The starting design is a 69-residue helical minibinder, modelled against a molybdopterin-guanine dinucleotide biosynthesis protein B (MobB) domain-containing protein from Ignicoccus. It lies along a helix near the target's C-terminus and the neighbouring strands and loops.

Target sequence: MKLVIQVVGFRKRGKSTLIEYLLEELKKYGLKAKVVKETKHGLLDVDSGDTKRFTSRGAEEVYLLCKDGIRFQKMGRPSLEELVDSLDGLIIVEGGKSIKRRDWYAVLAVREGWEEKVLWKPLVLDVMRREDSARVKAIELAKRISVLYKALSCPVASFTHQHSANSSSPDA

Starting binder sequence: MSFFAKLAIMLKKLVKGELSEEEKREALFNFVRYGQSPAFYEEVRKKLSKEEREKAKKYFKKVGMEFNV

Computed backbone of the complex, before any changes:
Amino acid sequence: MKLVIQVVGFRKRGKSTLIEYLLEELKKYGLKAKVVKETKHGLLDVDSGDTKRFTSRGAEEVYLLCKDGIRFQKMGRPSLEELVDSLDGLIIVEGGKSIKRRDWYAVLAVREGWEEKVLWKPLVLDVMRREDSARVKAIELAKRISVLYKALSCPVASFTHQHSANSSSPDA
Amino acid sequence: MSFFAKLAIMLKKLVKGELSEEEKREALFNFVRYGQSPAFYEEVRKKLSKEEREKAKKYFKKVGMEFNV
């Protein structure tokens, strides 16, 4: 099952703040998300010298097993879409202003009406404006996302299947 | 045909298992956005049989959305 929520907007429109609140609210529904963010920095700069030494010598991937988790570094930059397409579950994407996917639900973070037109997406789940509270939006969005996630995880065939199980008894 | 009439027909197709995956994603988007609208409920009562409405209620209850048709 895969549900992609794309939070998109120009710089300083509150995208990260919204995502932080959204992650908190989604946890209340038992949902954990994978977050994908493009950064304007062009270089991997995430670890001590050992990771850099290994990748400098041709390591394709480095797994650093830490006390509280795993840090993973993969060399070679995919497109944002390629990365998101390789993931499953609930995925929150921060960015991708030019990406127009019919299978992604977009949340627009805007200040001005013209931004909505420039940031146009096929499926806009919500719009957060300057006057909106990111916390209030996150509460509303988490409920909507929880419903979408459950709906996409629960095929309608399972509802119709309960009737057919009774009607398939042997004819005599 | 009005928007809510079309949406009610999509709900009928959903409960009958007749939507493609693309249609299902778009319909679910609209059900989440408009699923509490009295105008939508009115069209659902017109377009769906009592049995179909009960299936829809069960589906939405299971996914955590109130649907009072």

On the binder's second helix, Leu28 and Val32 rest against the target helix, between them touching Arg144, Val147, Leu148, Ala151 and Leu152. Binder Phe29 covers the target's Tyr105 and Leu123 to Leu125, Glu22 forms a salt bridge with target Arg102, and Arg25 hydrogen-bonds to target Lys2 and Tyr105. From the binder's fourth helix, Tyr59, Lys62 and Val63 meet the target between Lys150 and Val156. Binder Leu14 and Met65 touch the target's Val156 and Val147, respectively.

Every structure and outcome here comes from prediction, and none from measurement. Each trial makes substitutions in the current lead, the best binder so far, and is compared with it.

## Trial 1: positions 22 and 64

Introducing glutamine in place of Glu22 and alanine in place of Gly64 leaves predicted affinity about unchanged. The salt bridge to target Arg102 gives way to a hydrogen bond with its backbone and packing against Arg102 and Asp103, which may compensate. Ala64, like the glycine, only grazes target Val147. The starting design remains the current lead.

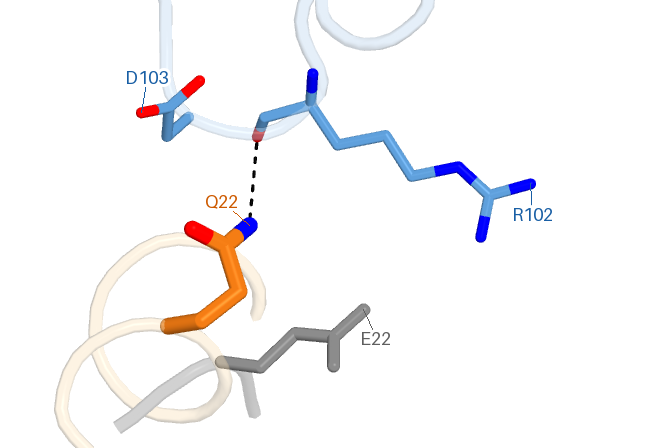
Glutamine in place of Glu22 near target Arg102 and Asp103, with the old side chain gray, the new one orange and target residues blue. Here and below, any dashes link polar atoms that lie close in one sampled model; some don't hold up in repeat predictions, and the text doesn't count them.

## Trial 2: positions 28 and 29

For valine in place of Leu28 and aspartate in place of Phe29, the predicted outlook is neutral. Val28 keeps a nonpolar footing on the target's Leu148 and Ala151. Asp29 gives up the ring's broad packing but forms a salt bridge with target Arg144, perhaps an even trade. Neither is kept.

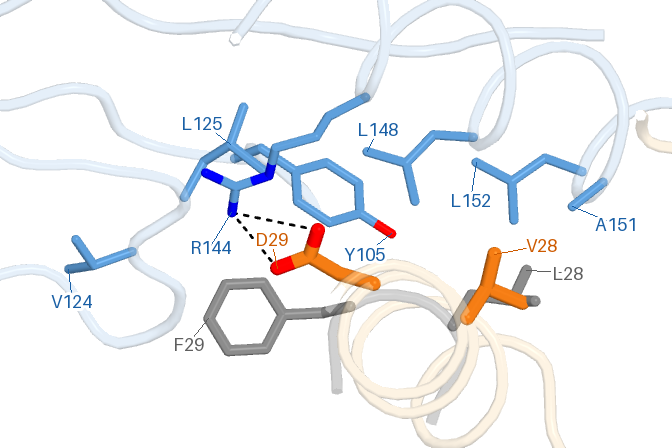
Valine at 28 and aspartate at 29, with target Tyr105, Arg144, Leu148 and Ala151.

## Trial 3: positions 22 and 28

Glutamine in place of Glu22 with threonine in place of Leu28 probably leaves the binder holding less tightly, and both are dropped. No reliable bound structure emerges. Since Gln22 and the similarly sized Val28 were each tolerated earlier, the likelier cause is threonine's hydroxyl facing the target's nonpolar Ala151 and Leu152.

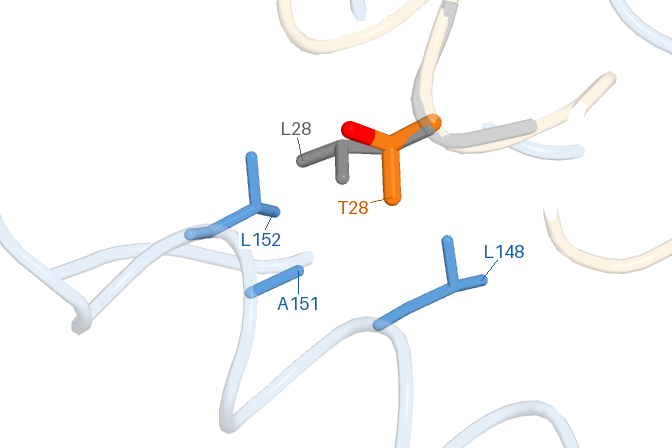
Threonine in place of Leu28, beside target Leu148, Ala151 and Leu152.

## Trial 4: positions 58 and 59

Tryptophan in place of Lys58 and isoleucine in place of Tyr59 bring a predicted decline from the current lead, which stays. The binder's placement becomes uncertain. Lys58 had no steady contact, whereas Tyr59 hydrogen-bonded to the backbone of target Ala151. Isoleucine cannot make that bond, though the bulky tryptophan may also contribute.

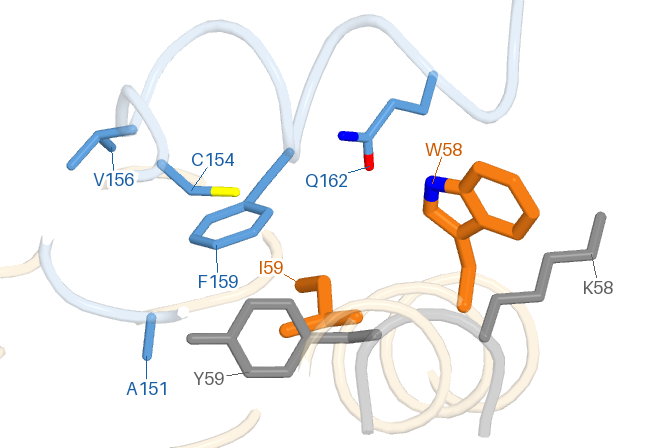
Tryptophan at 58 and isoleucine at 59, with target Ala151, Cys154 and Val156.

## Trial 5: positions 15 and 55

With isoleucine in place of Val15 and arginine in place of Lys55, predicted affinity rises. Ile15 brushes the target's Val156 and Thr160, as valine did, and Arg55 newly reaches the fringe of Phe159 and Thr160. Such faint contacts do little to explain the gain. Both substitutions enter the current lead.

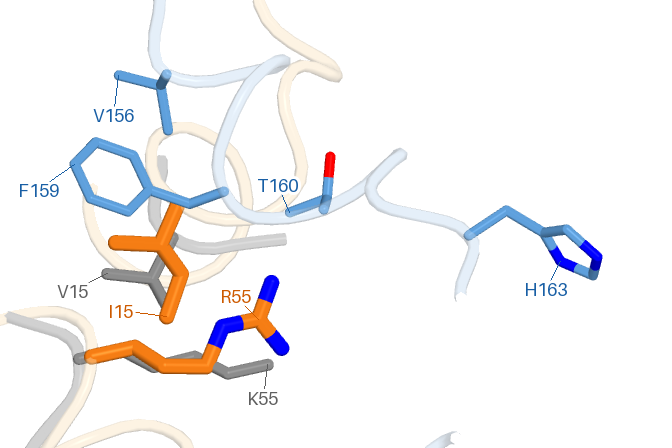
Isoleucine at 15 and arginine at 55, near target Val156, Phe159 and Thr160.

## Trial 6: positions 14, 64 and 65

Introducing proline in place of Leu14, alanine in place of Gly64 and proline in place of Met65 sharply lowers predicted affinity, leaving no dependable model of the complex. Leu14 had packed on target Val156, and Met65 on Val147. Ala64 was tolerated before, so suspicion falls on the prolines, which restrict the backbone and, at 14, may disrupt the first helix. All are discarded.

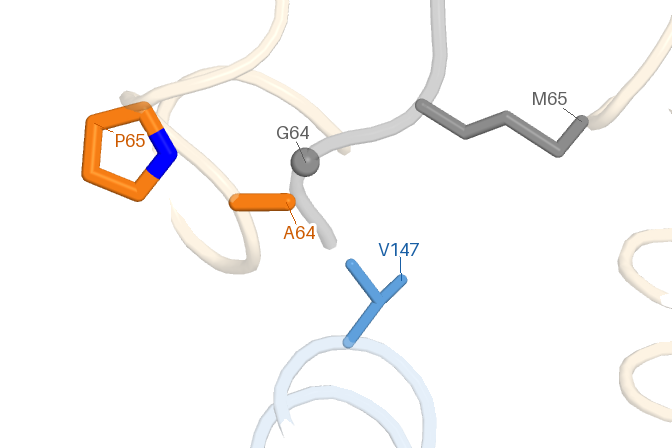
Alanine at 64 and proline at 65, beside target Val147.

## Trial 7: positions 55, 62 and 63

For asparagine in place of Arg55, isoleucine in place of Lys62 and leucine in place of Val63, the computed outlook is strongly negative. The binder finds no convincing position. Lys62 had lain against target Cys154, and Val63 against Lys150 and Ala151. Reshaping both may spoil the fourth helix's fit, but the three effects cannot be separated. None is kept.

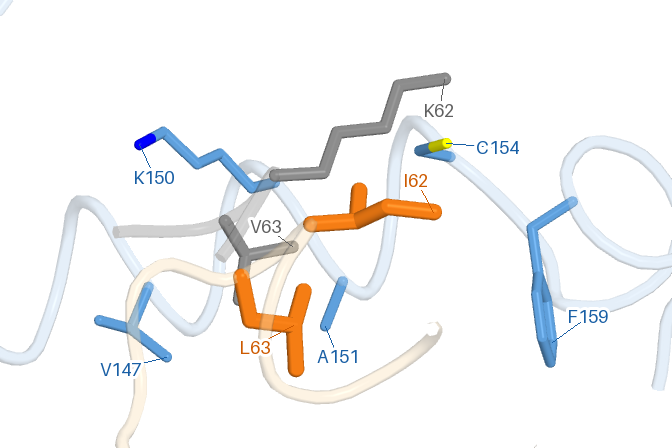
Isoleucine at 62 and leucine at 63, with target Lys150, Ala151 and Cys154.

## Trial 8: positions 15 and 55

Alanine in place of Ile15 with proline in place of Arg55 probably leaves binding much weaker, and the current lead stands. The complex cannot be modelled with confidence. Both original residues touched the target only lightly, so damage to the binder's fold, such as proline distorting the fourth helix, is a plausible cause.

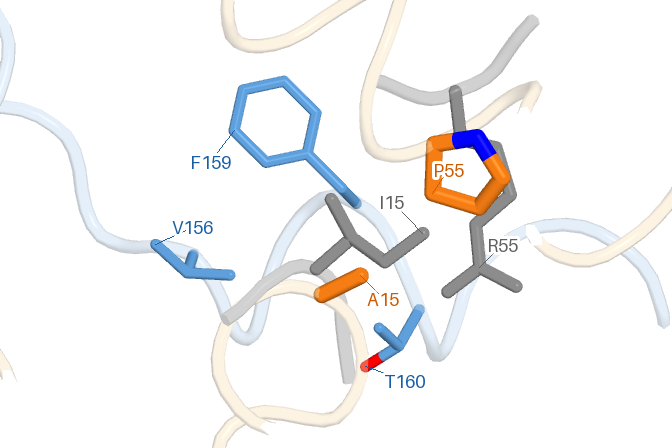
Alanine at 15 and proline at 55, near target Val156, Phe159 and Thr160.

## Trial 9: position 63

Glutamate in place of Val63 brings a steep predicted decline and is set aside. No trustworthy binding arrangement remains. Valine packed against the target's Lys150 and Ala151, and although the lysine might seem a partner for glutamate, the result suggests that a charge is too costly to bury here.

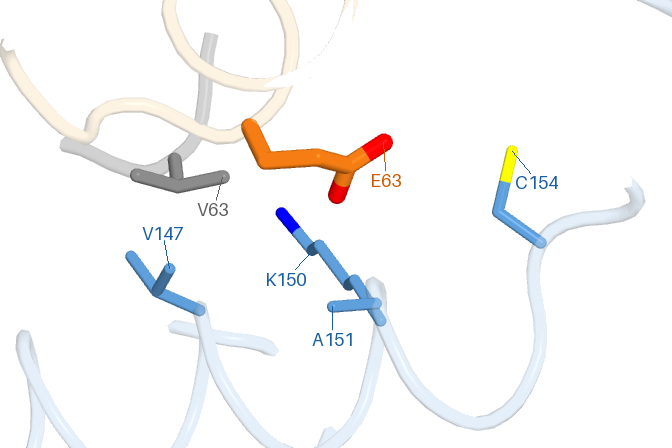
Glutamate in place of Val63, with target Val147, Lys150, Ala151 and Cys154.

## Trial 10: position 26

With lysine in place of Glu26, predicted affinity holds steady. Either side chain merely skims target Leu123, so this edge position appears to accept a reversal of charge. The current lead keeps its glutamate.

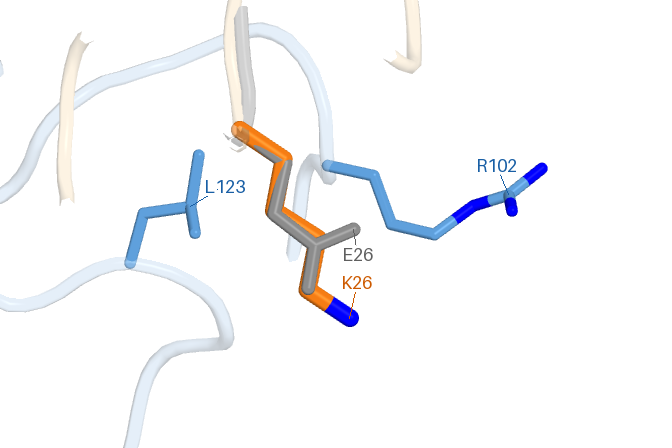
Lysine in place of Glu26, near target Arg102 and Leu123.

## Trial 11: positions 28 and 33

Introducing glutamate in place of both Leu28 and Arg33 greatly reduces predicted affinity, and no credible complex results. Arg33 only brushed the target's Val124 and Arg144, while Leu28 packed on Ala151 and Leu152. A charge on that nonpolar patch is the likelier problem, echoing the threonine trial. Both are dropped.

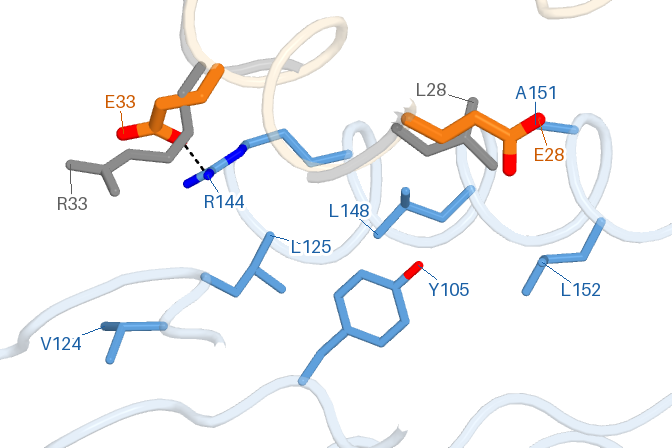
Glutamates at 28 and 33, with target Val124, Arg144, Ala151 and Leu152.

## Trial 12: positions 6, 16 and 32

For tyrosine in place of Lys6, asparagine in place of Lys16 and leucine in place of Val32, the predicted outlook is positive. Tyr6 and Asn16 make no steady target contact. Leu32 packs on target Leu148, where valine touched Val147 too. Elsewhere, binder Glu22 gains packing on target Arg102 and Lys24 on Leu152. The contacts single out no cause, and all three join the current lead.

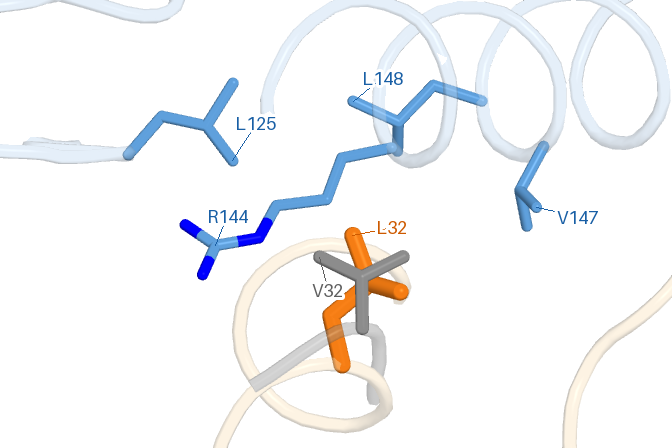
Leucine in place of Val32, with target Leu125, Arg144, Val147 and Leu148.

## Trial 13: positions 26 and 52

Aspartate in place of Glu26 with tyrosine in place of Glu52 probably weakens binding, and neither is kept. Asp26 only grazes the target's Arg102 and Leu123, and position 52 makes no steady contact before or after. The interface offers no clear explanation, though aspartate's poorer fit to helices might matter.

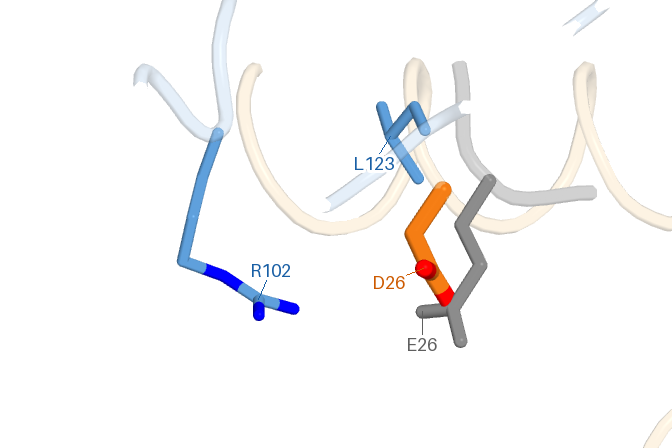
Aspartate in place of Glu26, near target Arg102 and Leu123.

## Trial 14: position 29

Alanine in place of Phe29 brings a predicted improvement and enters the current lead. The ring packed on the target's Tyr105, Leu123 and Val124, of which alanine keeps only Tyr105. However, binder Arg25 trades its contacts with target Lys2 and Leu152 for a hydrogen bond to the Arg102 backbone, while Leu28 gains packing on target Leu148 and Leu14 on Val156. Removing bulk may let the helix seat better.

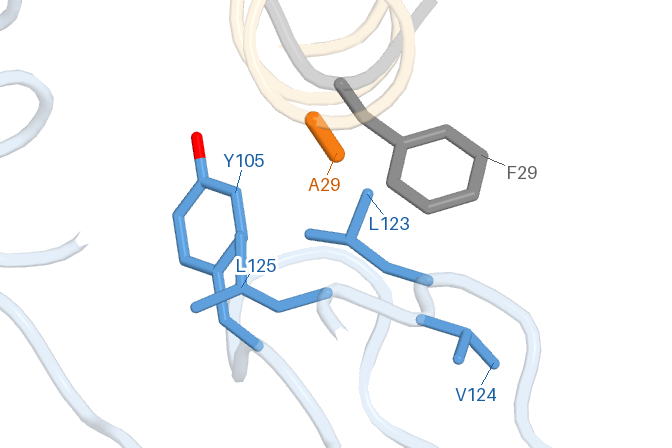
Alanine in place of Phe29, with target Tyr105, Leu123, Val124 and Leu125.

## Trial 15: position 63

With alanine in place of Val63, predicted affinity stays level. Alanine loses target Val147 but retains Lys150 and Ala151, and binder Tyr59 regains its hydrogen bond to the Ala151 backbone. Set beside the glutamate result, this suggests that a compact nonpolar group is enough. The current lead keeps valine.

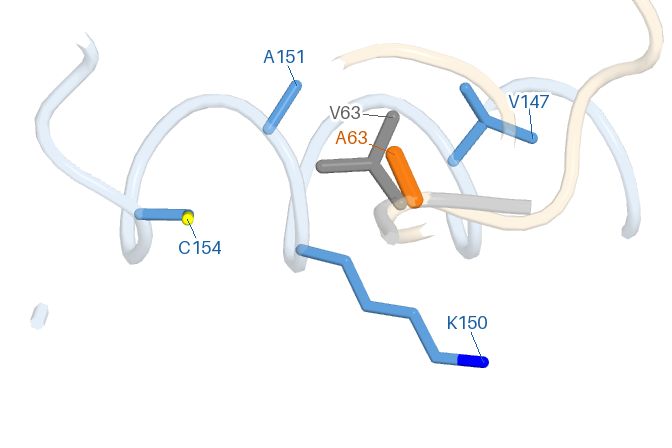
Alanine in place of Val63, with target Val147, Lys150 and Ala151.

## Trial 16: positions 14, 32 and 59

Introducing asparagine in place of Leu14, glutamate in place of Leu32 and serine in place of Tyr59 cuts predicted affinity severely, with no well-defined complex. Leu14 had packed on target Val156, Tyr59 on Val156 and Phe159, and Leu32, by now, on Leu125, Arg144, Val147 and Leu148. Each substitution removes nonpolar surface, so any could be responsible. None is carried forward.

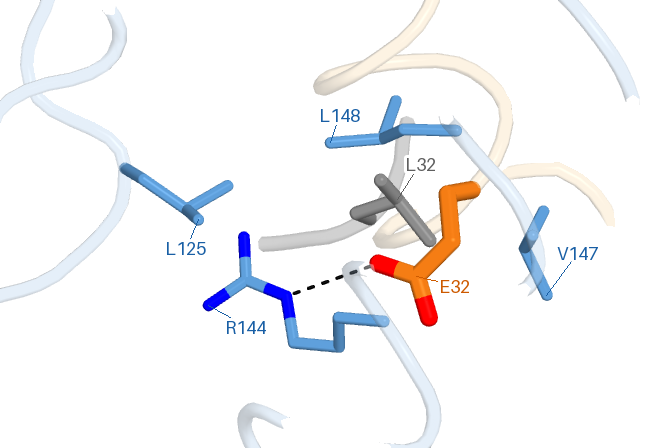
Glutamate in place of Leu32, with target Leu125, Arg144, Val147 and Leu148.

## Trial 17: positions 14 and 26

For phenylalanine in place of Leu14 and lysine in place of Glu26, the computed outlook is positive, and both are kept. Phe14 preserves the packing on target Val156, and Lys26 skims Pro122 and Leu123. Binder Tyr59 now hydrogen-bonds to the backbones of target Ala151 and Cys154. Lys26 alone was neutral in an earlier design, which points to Phe14 without isolating it.

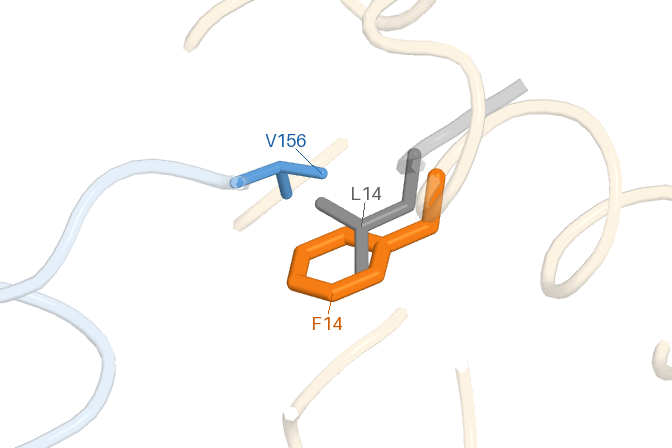
Phenylalanine in place of Leu14, beside target Val156.

## What the target wants

This last design is the best overall, with a confidently modelled interface and predicted binding far better than at the start. It carries Tyr6, Phe14, Ile15, Asn16, Lys26, Ala29, Leu32 and Arg55.

Final binder sequence: MSFFAYLAIMLKKFINGELSEEEKRKALANFLRYGQSPAFYEEVRKKLSKEERERAKKYFKKVGMEFNV

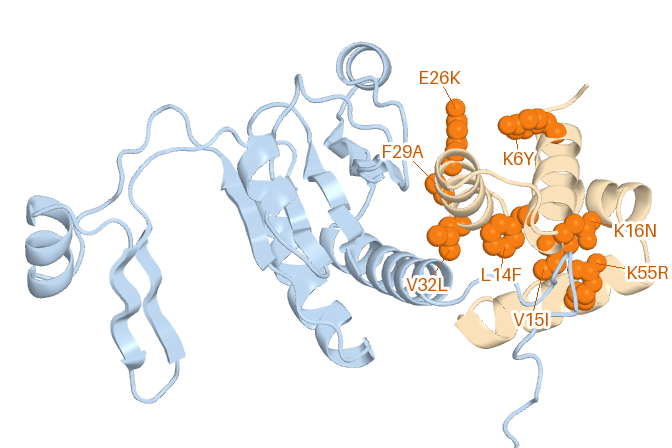
The final complex, with the target pale blue, the binder pale orange and side chains that differ from the start as orange spheres.

The predictions favor nonpolar side chains along the target helix: leucine at binder positions 28 and 32 against Val147, Leu148 and Ala151, and valine or alanine at 63. At 29, facing target Tyr105, alanine does better than phenylalanine. Binder Phe14, Ile15 and Tyr59 cover target Val156, with the tyrosine also bonding to nearby backbone. At the polar end, binder Arg25 engages the target's Arg102 and Tyr105, while position 22 appears to accept glutamate or glutamine.

The clearest thing to avoid is a negative charge at 63. On the evidence of combined substitutions, the predictions also disfavor polar or charged residues at 14, 28 and 32, loss of Tyr59, and proline within the binder's helices.